# Nanobody edits against the DNA repair protein RadC

The target was the Bacteroidota DNA repair protein RadC, possibly a single domain of it.

Target sequence: MKPTKELHPLDISLCQEVHIHYKRLLYDETKKIRSSQSAQNIFRDFADADRLDYKEFFWVILLTNANQVIAISEISIGGTTGTLVNTKEIVQLALLTNTSGVIIAHNHPSGKLCASASDRKITYRIKKILSLLDIKLLDHIILTSESYTSFADEGWL

Starting nanobody (numbered sequentially, like the target): QVQLVESGGGLVRTGGSLRLSCAASGSISDIYSFKWYRQAPGLQREWIATIDSNGRAFYASSVEGRFTGSRENEETVYLYLNNLEPEDTAVYYCEVVMRDLDETYWGQGTQVTVSS

Predicted complex (target, then binder):
Amino acid sequence: MKPTKELHPLDISLCQEVHIHYKRLLYDETKKIRSSQSAQNIFRDFADADRLDYKEFFWVILLTNANQVIAISEISIGGTTGTLVNTKEIVQLALLTNTSGVIIAHNHPSGKLCASASDRKITYRIKKILSLLDIKLLDHIILTSESYTSFADEGWL
Amino acid sequence: QVQLVESGGGLVRTGGSLRLSCAASGSISDIYSFKWYRQAPGLQREWIATIDSNGRAFYASSVEGRFTGSRENEETVYLYLNNLEPEDTAVYYCEVVMRDLDETYWGQGTQVTVSS
Repeated sequence: MKPTKELHPLDISLCQEVHIHYKRLLYDETKKIRSSQSAQNIFRDFADADRLDYKEFFWVILLTNANQVIAISEISIGGTTGTLVNTKEIVQLALLTNTSGVIIAHNHPSGKLCASASDRKITYRIKKILSLLDIKLLDHIILTSESYTSFADEGWL
Repeated sequence: QVQLVESGGGLVRTGGSLRLSCAASGSISDIYSFKWYRQAPGLQREWIATIDSNGRAFYASSVEGRFTGSRENEETVYLYLNNLEPEDTAVYYCEVVMRDLDETYWGQGTQVTVSS
């Protein structure tokens, strides 16, 4: 009888081991977000101002339960319609950073401040997905190079 | 299946303060968030604050710094109105949003009047 082949750590290279490592950073109280105005300032400081009139971007701010900023990230946009937001990426970032609150934003290169039907649809989709994970969507900011609109301020959220 | 009672409104002079409360009863374990709105005469209803299930508050830009929302317990939230001005005169409403997000309940409102 041939002995059973023992799996060696190098032989187990057929699969990778995944570890979660998270360490909470110390945050300055001045990085708290309590309204759309402070949120849009952070998005505007992060965004490439030279490209806001050029193309559409999508961003996320990740928050602690005390509304302290954990991170800000650009989110992939794809699809032939140009309206597909990578909601999986939002969820991945939120879970890996132990996020409890989210603010999203995108820009309108045209300068229009109104929300489209597709903006409203993606907003409620993201809100529903996050709510299943006990993560709160606090706002959706529409940026232009000159101004902004807040879904929360307008009562759309 | 959820009933809301707002209270704490009244007449106050400019610069004054009030505490509004919203008390929920019924099937309160499934509450996603409490929201505060106001409606001044002749204007559209305006969202002013959200207090979520964990006590996190998020404010309209128009009231940030003057108004503070807090959660007393699972069924009761407060809205502290500070440095009140005549423009704050309105009926203040509480809304409860349920976990399914499509089910909401409203209170009857409480009048806040700010005199000069």

All structures and binding outcomes described here were computed, and none was measured experimentally.

## Y32W/L101F

With Y32W/L101F, predicted affinity fell sharply, and no reliable pose emerged. In the starting binder, Y32 of CDR1 lay against target K127, S131 and K136, and L101 of CDR3 against target K127 and K128. Larger side chains may have crowded this patch.

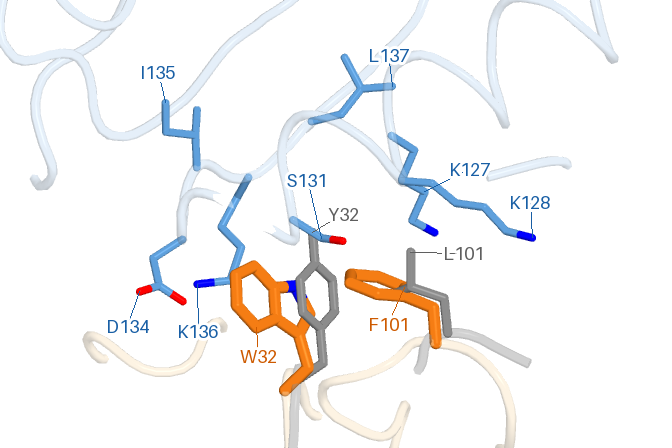
Y32W/L101F overlaid on the earlier pose near target K127, K128 and K136, with old side chains gray, new ones orange and target residues blue. The close-ups each come from a single predicted structure, whose polar contacts are dashed; the discussion ignores those that don't recur across predictions.

## R56L/A57I/F58Y

The CDR2 mutant R56L/A57I/F58Y lowered predicted affinity steeply and could not be placed with confidence. Binder R56 had hydrogen-bonded to target N65, N67 and S100, which a leucine side chain cannot do, although the three edits were not separable.

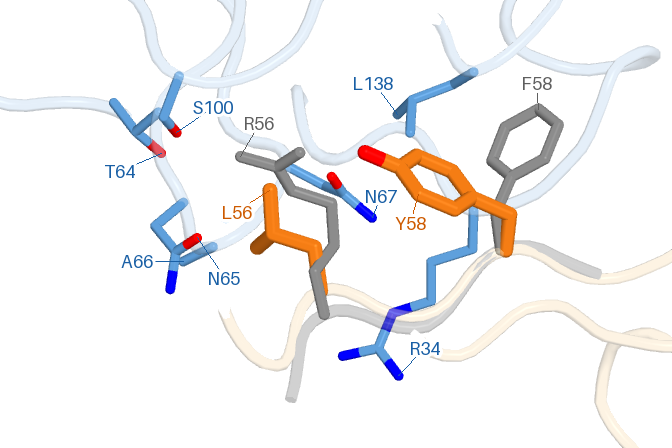
R56L and F58Y on the earlier pose, near target R34, N65, N67 and S100.

## D52W/F58Y

D52W/F58Y also brought a large fall in predicted affinity, with an uncertain pose. Binder D52 had rested on target K136, and F58 among target R34, S35, I103, L138 and D139. Removing an acid beside a lysine may have been costly.

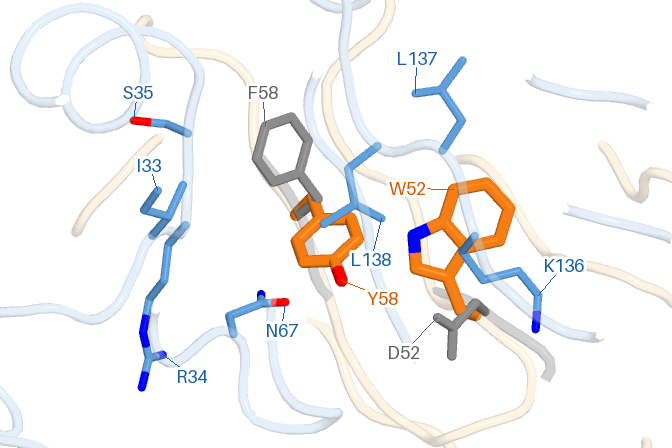
D52W/F58Y on the earlier pose, near target R34, K136 and L138.

## Y32F/L101F

Predicted affinity dropped far for Y32F/L101F, again without a dependable pose. Binder position 32 lost only a hydroxyl, so extra bulk there could not explain this fall. Suspicion shifted to the recurring L101F beside target K127 and K128, though it was never tested alone.

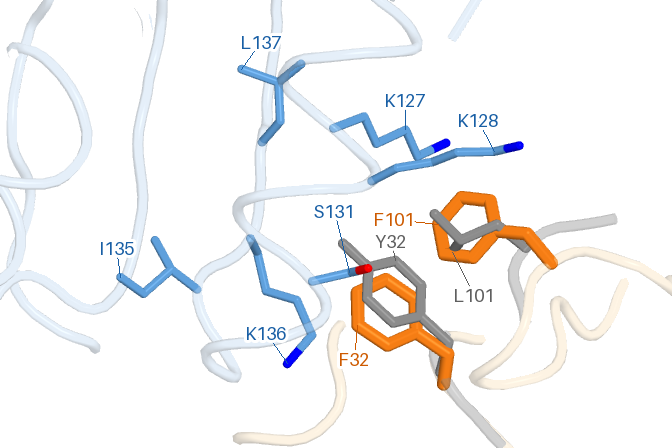
Y32F/L101F on the earlier pose, near target K127, K128 and S131.

## D52W/N54D/F58Y

D52W/N54D/F58Y raised predicted affinity greatly and became the running best. Binder W52 spread across target K136 and L138, while Y58 added hydrogen bonds to target D139 and the S36 backbone. An unfavorable approach of binder K35 to target K127 disappeared.

Only N54D distinguished this mutant from D52W/F58Y, so it was decisive in that setting. D54 merely grazed target K136, and the contacts did not explain so large a difference. It may have restored the negative charge removed at position 52.

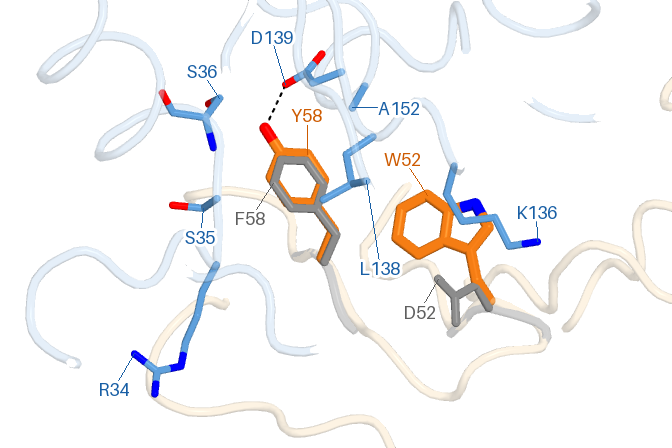
D52W and F58Y with target S36, K136, L138 and D139.

## R56P/Y58F/L101Y

Under R56P/Y58F/L101Y, predicted affinity fell. Binder P56 kept a backbone bond to target N67 but lost arginine's bonds to T64 and S100. F58 retained the ring's packing without tyrosine's hydrogen bonds, and Y101 scarcely reached target K128. Any of these losses could have contributed.

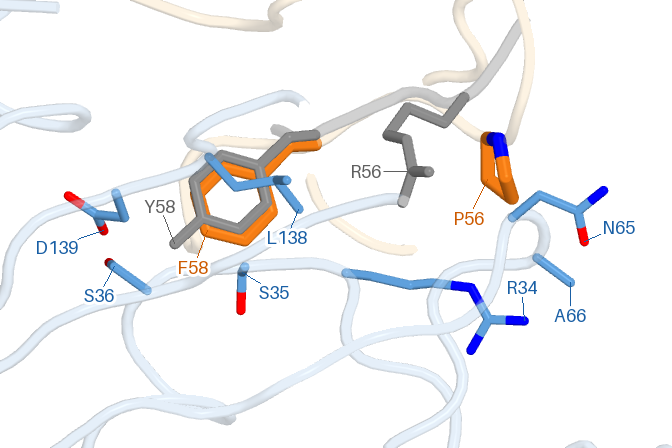
R56P and Y58F near target S36, N65, A66 and D139.

## Y32W/D54P/A57L

A steep decline in predicted affinity followed Y32W/D54P/A57L, leaving no trustworthy pose. The mutant enlarged the binder's ring beside target S131 and removed the charge at 54. Proline may also have distorted CDR2, where the A57 backbone had bonded to target N67.

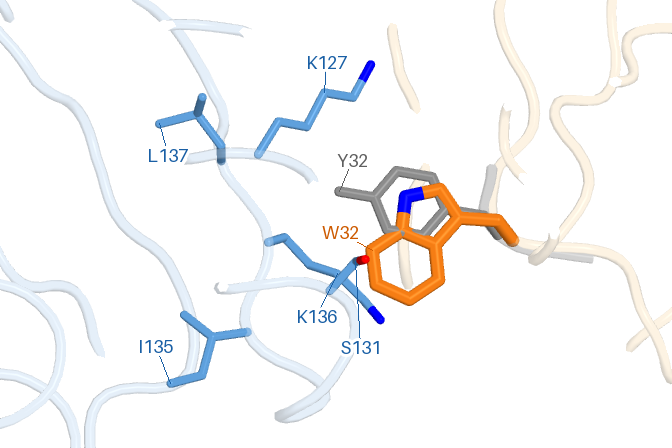
Y32W on the earlier pose, near target K127, S131 and K136.

## Y58W/Y59F/D100Y

Y58W/Y59F/D100Y cut predicted affinity heavily. Binder W58 reached target I33, A39 and I103 and still bonded to D139, but lost the S36 backbone bond and the A152 contact. F59 kept its backbone bond to target R34 without packing against it, and Y100 met target L132. The added hydrophobic contacts apparently did not compensate.

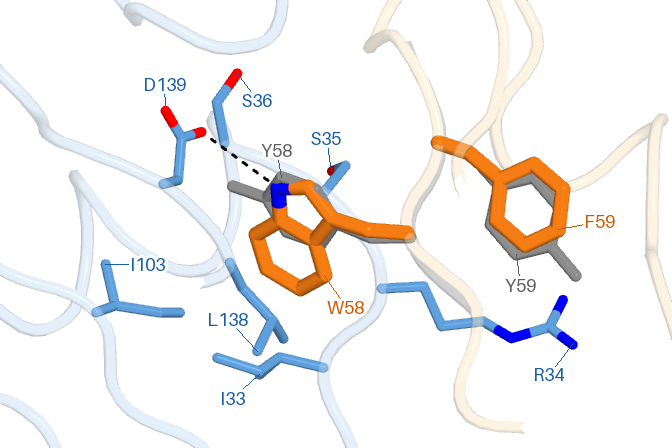
Y58W and Y59F near target I33, R34, S36 and D139.

## D54N/Y58W/L101I

For D54N/Y58W/L101I, predicted affinity was far below that of the running best. Binder N54 bonded to target N65 and I101 added contact with target Y124, but W58 again lacked the S36 bond. Tryptophan may have suited this polar-edged site poorly, although undoing N54D was an equally plausible cause.

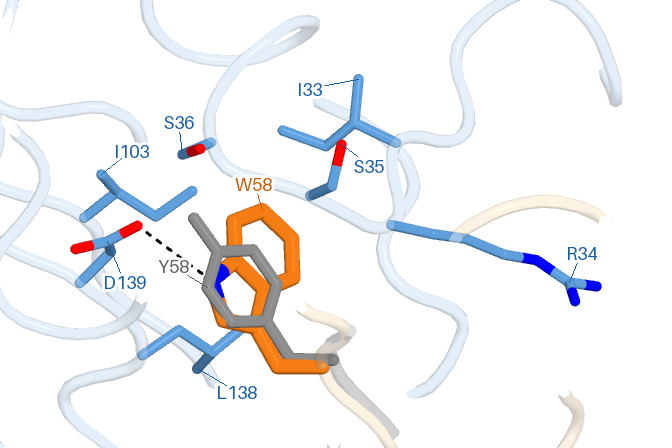
Y58W among target I33, S36, I103 and D139.

## R56L/Y59T/R99W

R56L/Y59T/R99W sent predicted affinity sharply down, and its placement was unresolved. Leucine again removed the polar side chain at binder position 56, threonine replaced a ring lying on target R34, and tryptophan could not reproduce the salt bridge from binder R99 to target D134.

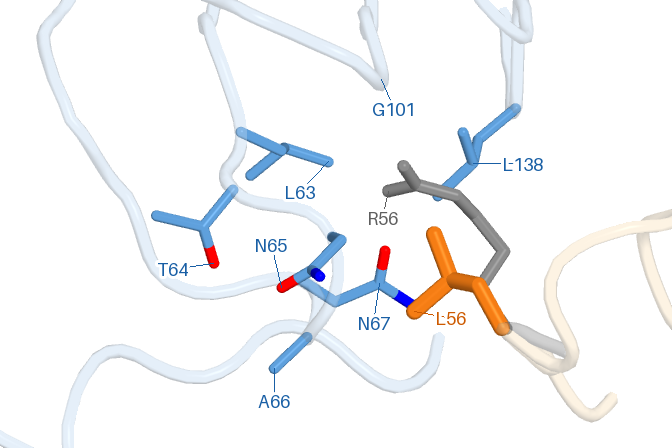
R56L on the earlier pose, near target T64, N65 and N67.

## D54E/L101R

Predicted affinity fell a long way with D54E/L101R, which yielded no credible pose. Glutamate preserved the charge at binder position 54, whereas R101 introduced positive charge where leucine had touched target K127 and K128. Repulsion was a reasonable but unproven explanation.

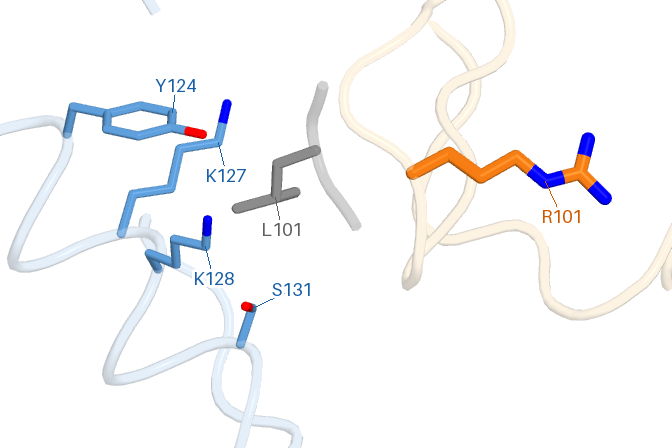
L101R on the earlier pose, near target K127 and K128.

## R56K/Y59F/D102L

R56K/Y59F/D102L produced a large loss of predicted affinity and an unreliable pose. Lysine kept the charge of binder R56 but offered less scope for branching hydrogen bonds. Leucine removed the acid through which binder D102 had engaged target Y124 and K128.

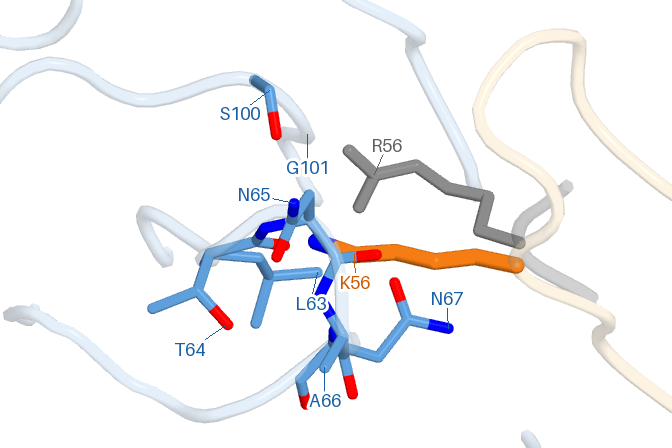
R56K on the earlier pose, near target T64, N67 and S100.

## L101W/D102L

The CDR3 pair L101W/D102L likewise reduced predicted affinity greatly, with no settled pose. It put a bulky ring where binder L101 had met target K127 and K128 and removed the neighboring acid, probably a poor match for this basic helix.

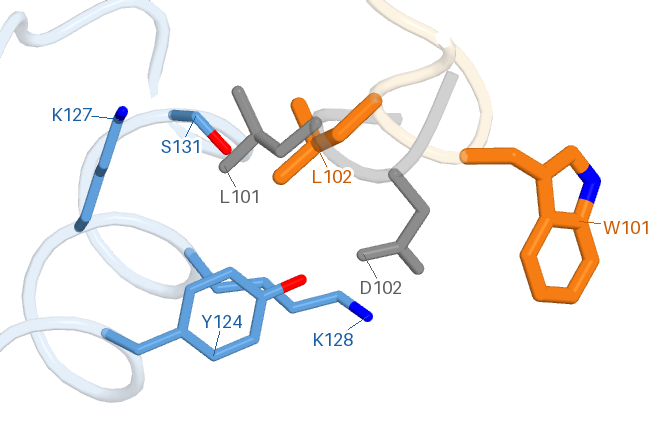
L101W/D102L on the earlier pose, near target Y124, K127 and K128.

## R56N/Y59K

With R56N/Y59K, predicted affinity rose, and both edits were carried into the running best. The shorter binder N56 kept a hydrogen bond to target N67 and lay against N65 and K136, while K59 only brushed target R34 and S35.

Binder D54 now formed a salt bridge with target K136, and the S61 backbone bonded to target D153. These gains may have outweighed reduced packing by binder Y32 and the renewed proximity of binder K35 to target K127. Neither edit could be credited alone.

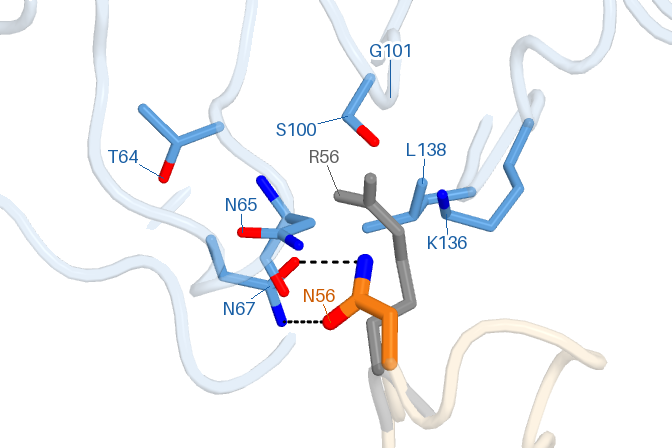
R56N near target N65, N67 and K136.

## W52Y/D54Q/L101I

W52Y/D54Q/L101I left predicted affinity essentially unchanged and was not retained. Binder Y52 covered target K136 and L138 as tryptophan had. Q54 gave up the salt bridge and touched target N65, while I101 added target Y124 and binder Y32 regained contacts. An acid at 54 was therefore dispensable in this combination.

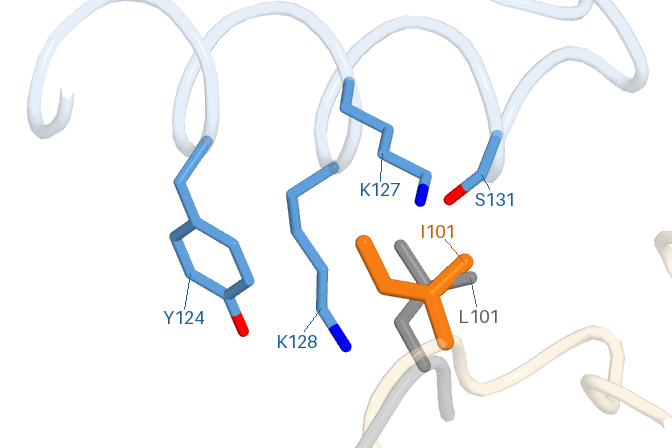
L101I beside target Y124, K127 and K128.

## K59R/D100S

K59R/D100S caused a marked collapse in predicted affinity, without a well-defined pose. Binder K59 had hardly engaged the target, and D100 had bonded to target K128 through its backbone. These contacts explained little, though losing negative charge near that lysine may have mattered.

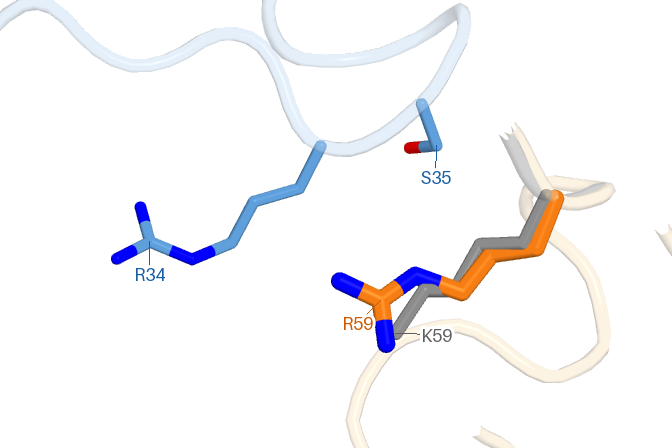
K59R on the earlier pose, near target R34 and S35.

## W52L/D54R/N56R

After W52L/D54R/N56R, predicted affinity fell severely and the pose was indeterminate. The binder lost its ring over target K136 and L138 and gained arginines at two positions that had touched K136. Since earlier designs had accommodated R56, the charge reversal at 54 or the lost ring seemed the likelier cause.

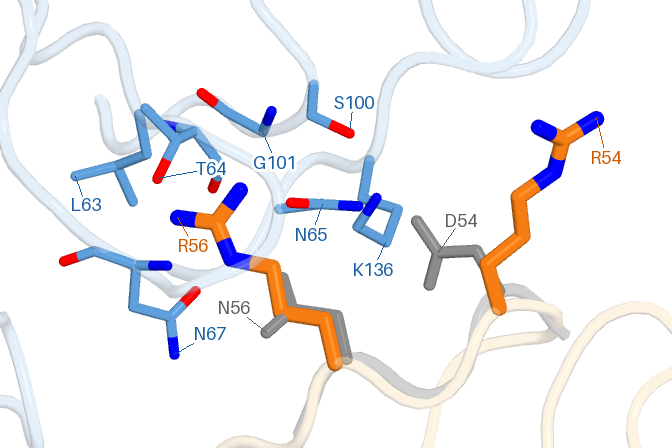
D54R and N56R on the earlier pose, near target N65, N67 and K136.

## The resulting design and the target's preferences

The best design overall carried D52W/N54D/R56N/F58Y/Y59K. Its modelled interface was confident, and its predicted affinity far exceeded that of the start.

Final sequence: QVQLVESGGGLVRTGGSLRLSCAASGSISDIYSFKWYRQAPGLQREWIATIWSDGNAYKASSVEGRFTGSRENEETVYLYLNNLEPEDTAVYYCEVVMRDLDETYWGQGTQVTVSS

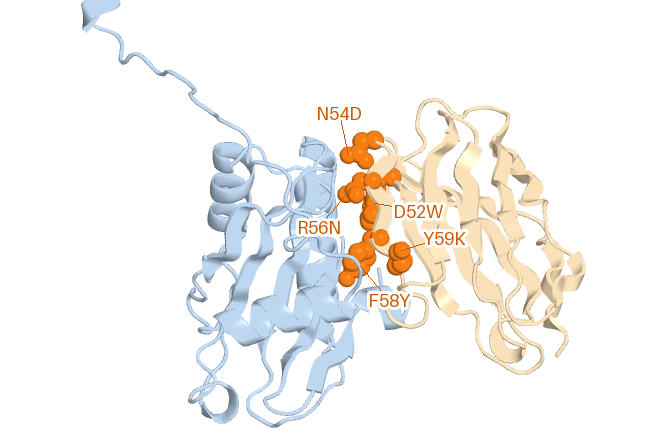
The whole final complex, with the target pale blue, the binder pale orange and side chains differing from the start as orange spheres.

The predictions favored an interface centered on the binder's CDR2: an aromatic residue at 52 over target K136 and L138, a polar residue at 56 bonding to target N67, and tyrosine at 58 bonding to target S36 and D139. Aspartate at 54 suited target K136, although glutamine was tolerated in one combination. In the framework, binder W47 and S61 met target D153, and binder E64 met target R34 and S35.

Beside target Y124, K127 and K128, the predictions favored leucine or isoleucine at binder position 101, flanked by aspartates. Predicted affinity fell in every mutant with an aromatic or arginine at 101, a replaced acid at 100 or 102, a changed Y32 or A57, leucine at 56, or tryptophan at 58. Added positive charge facing the target's lysines was also disfavored. Because the edits came in groups, these preferences remained inferences about individual positions.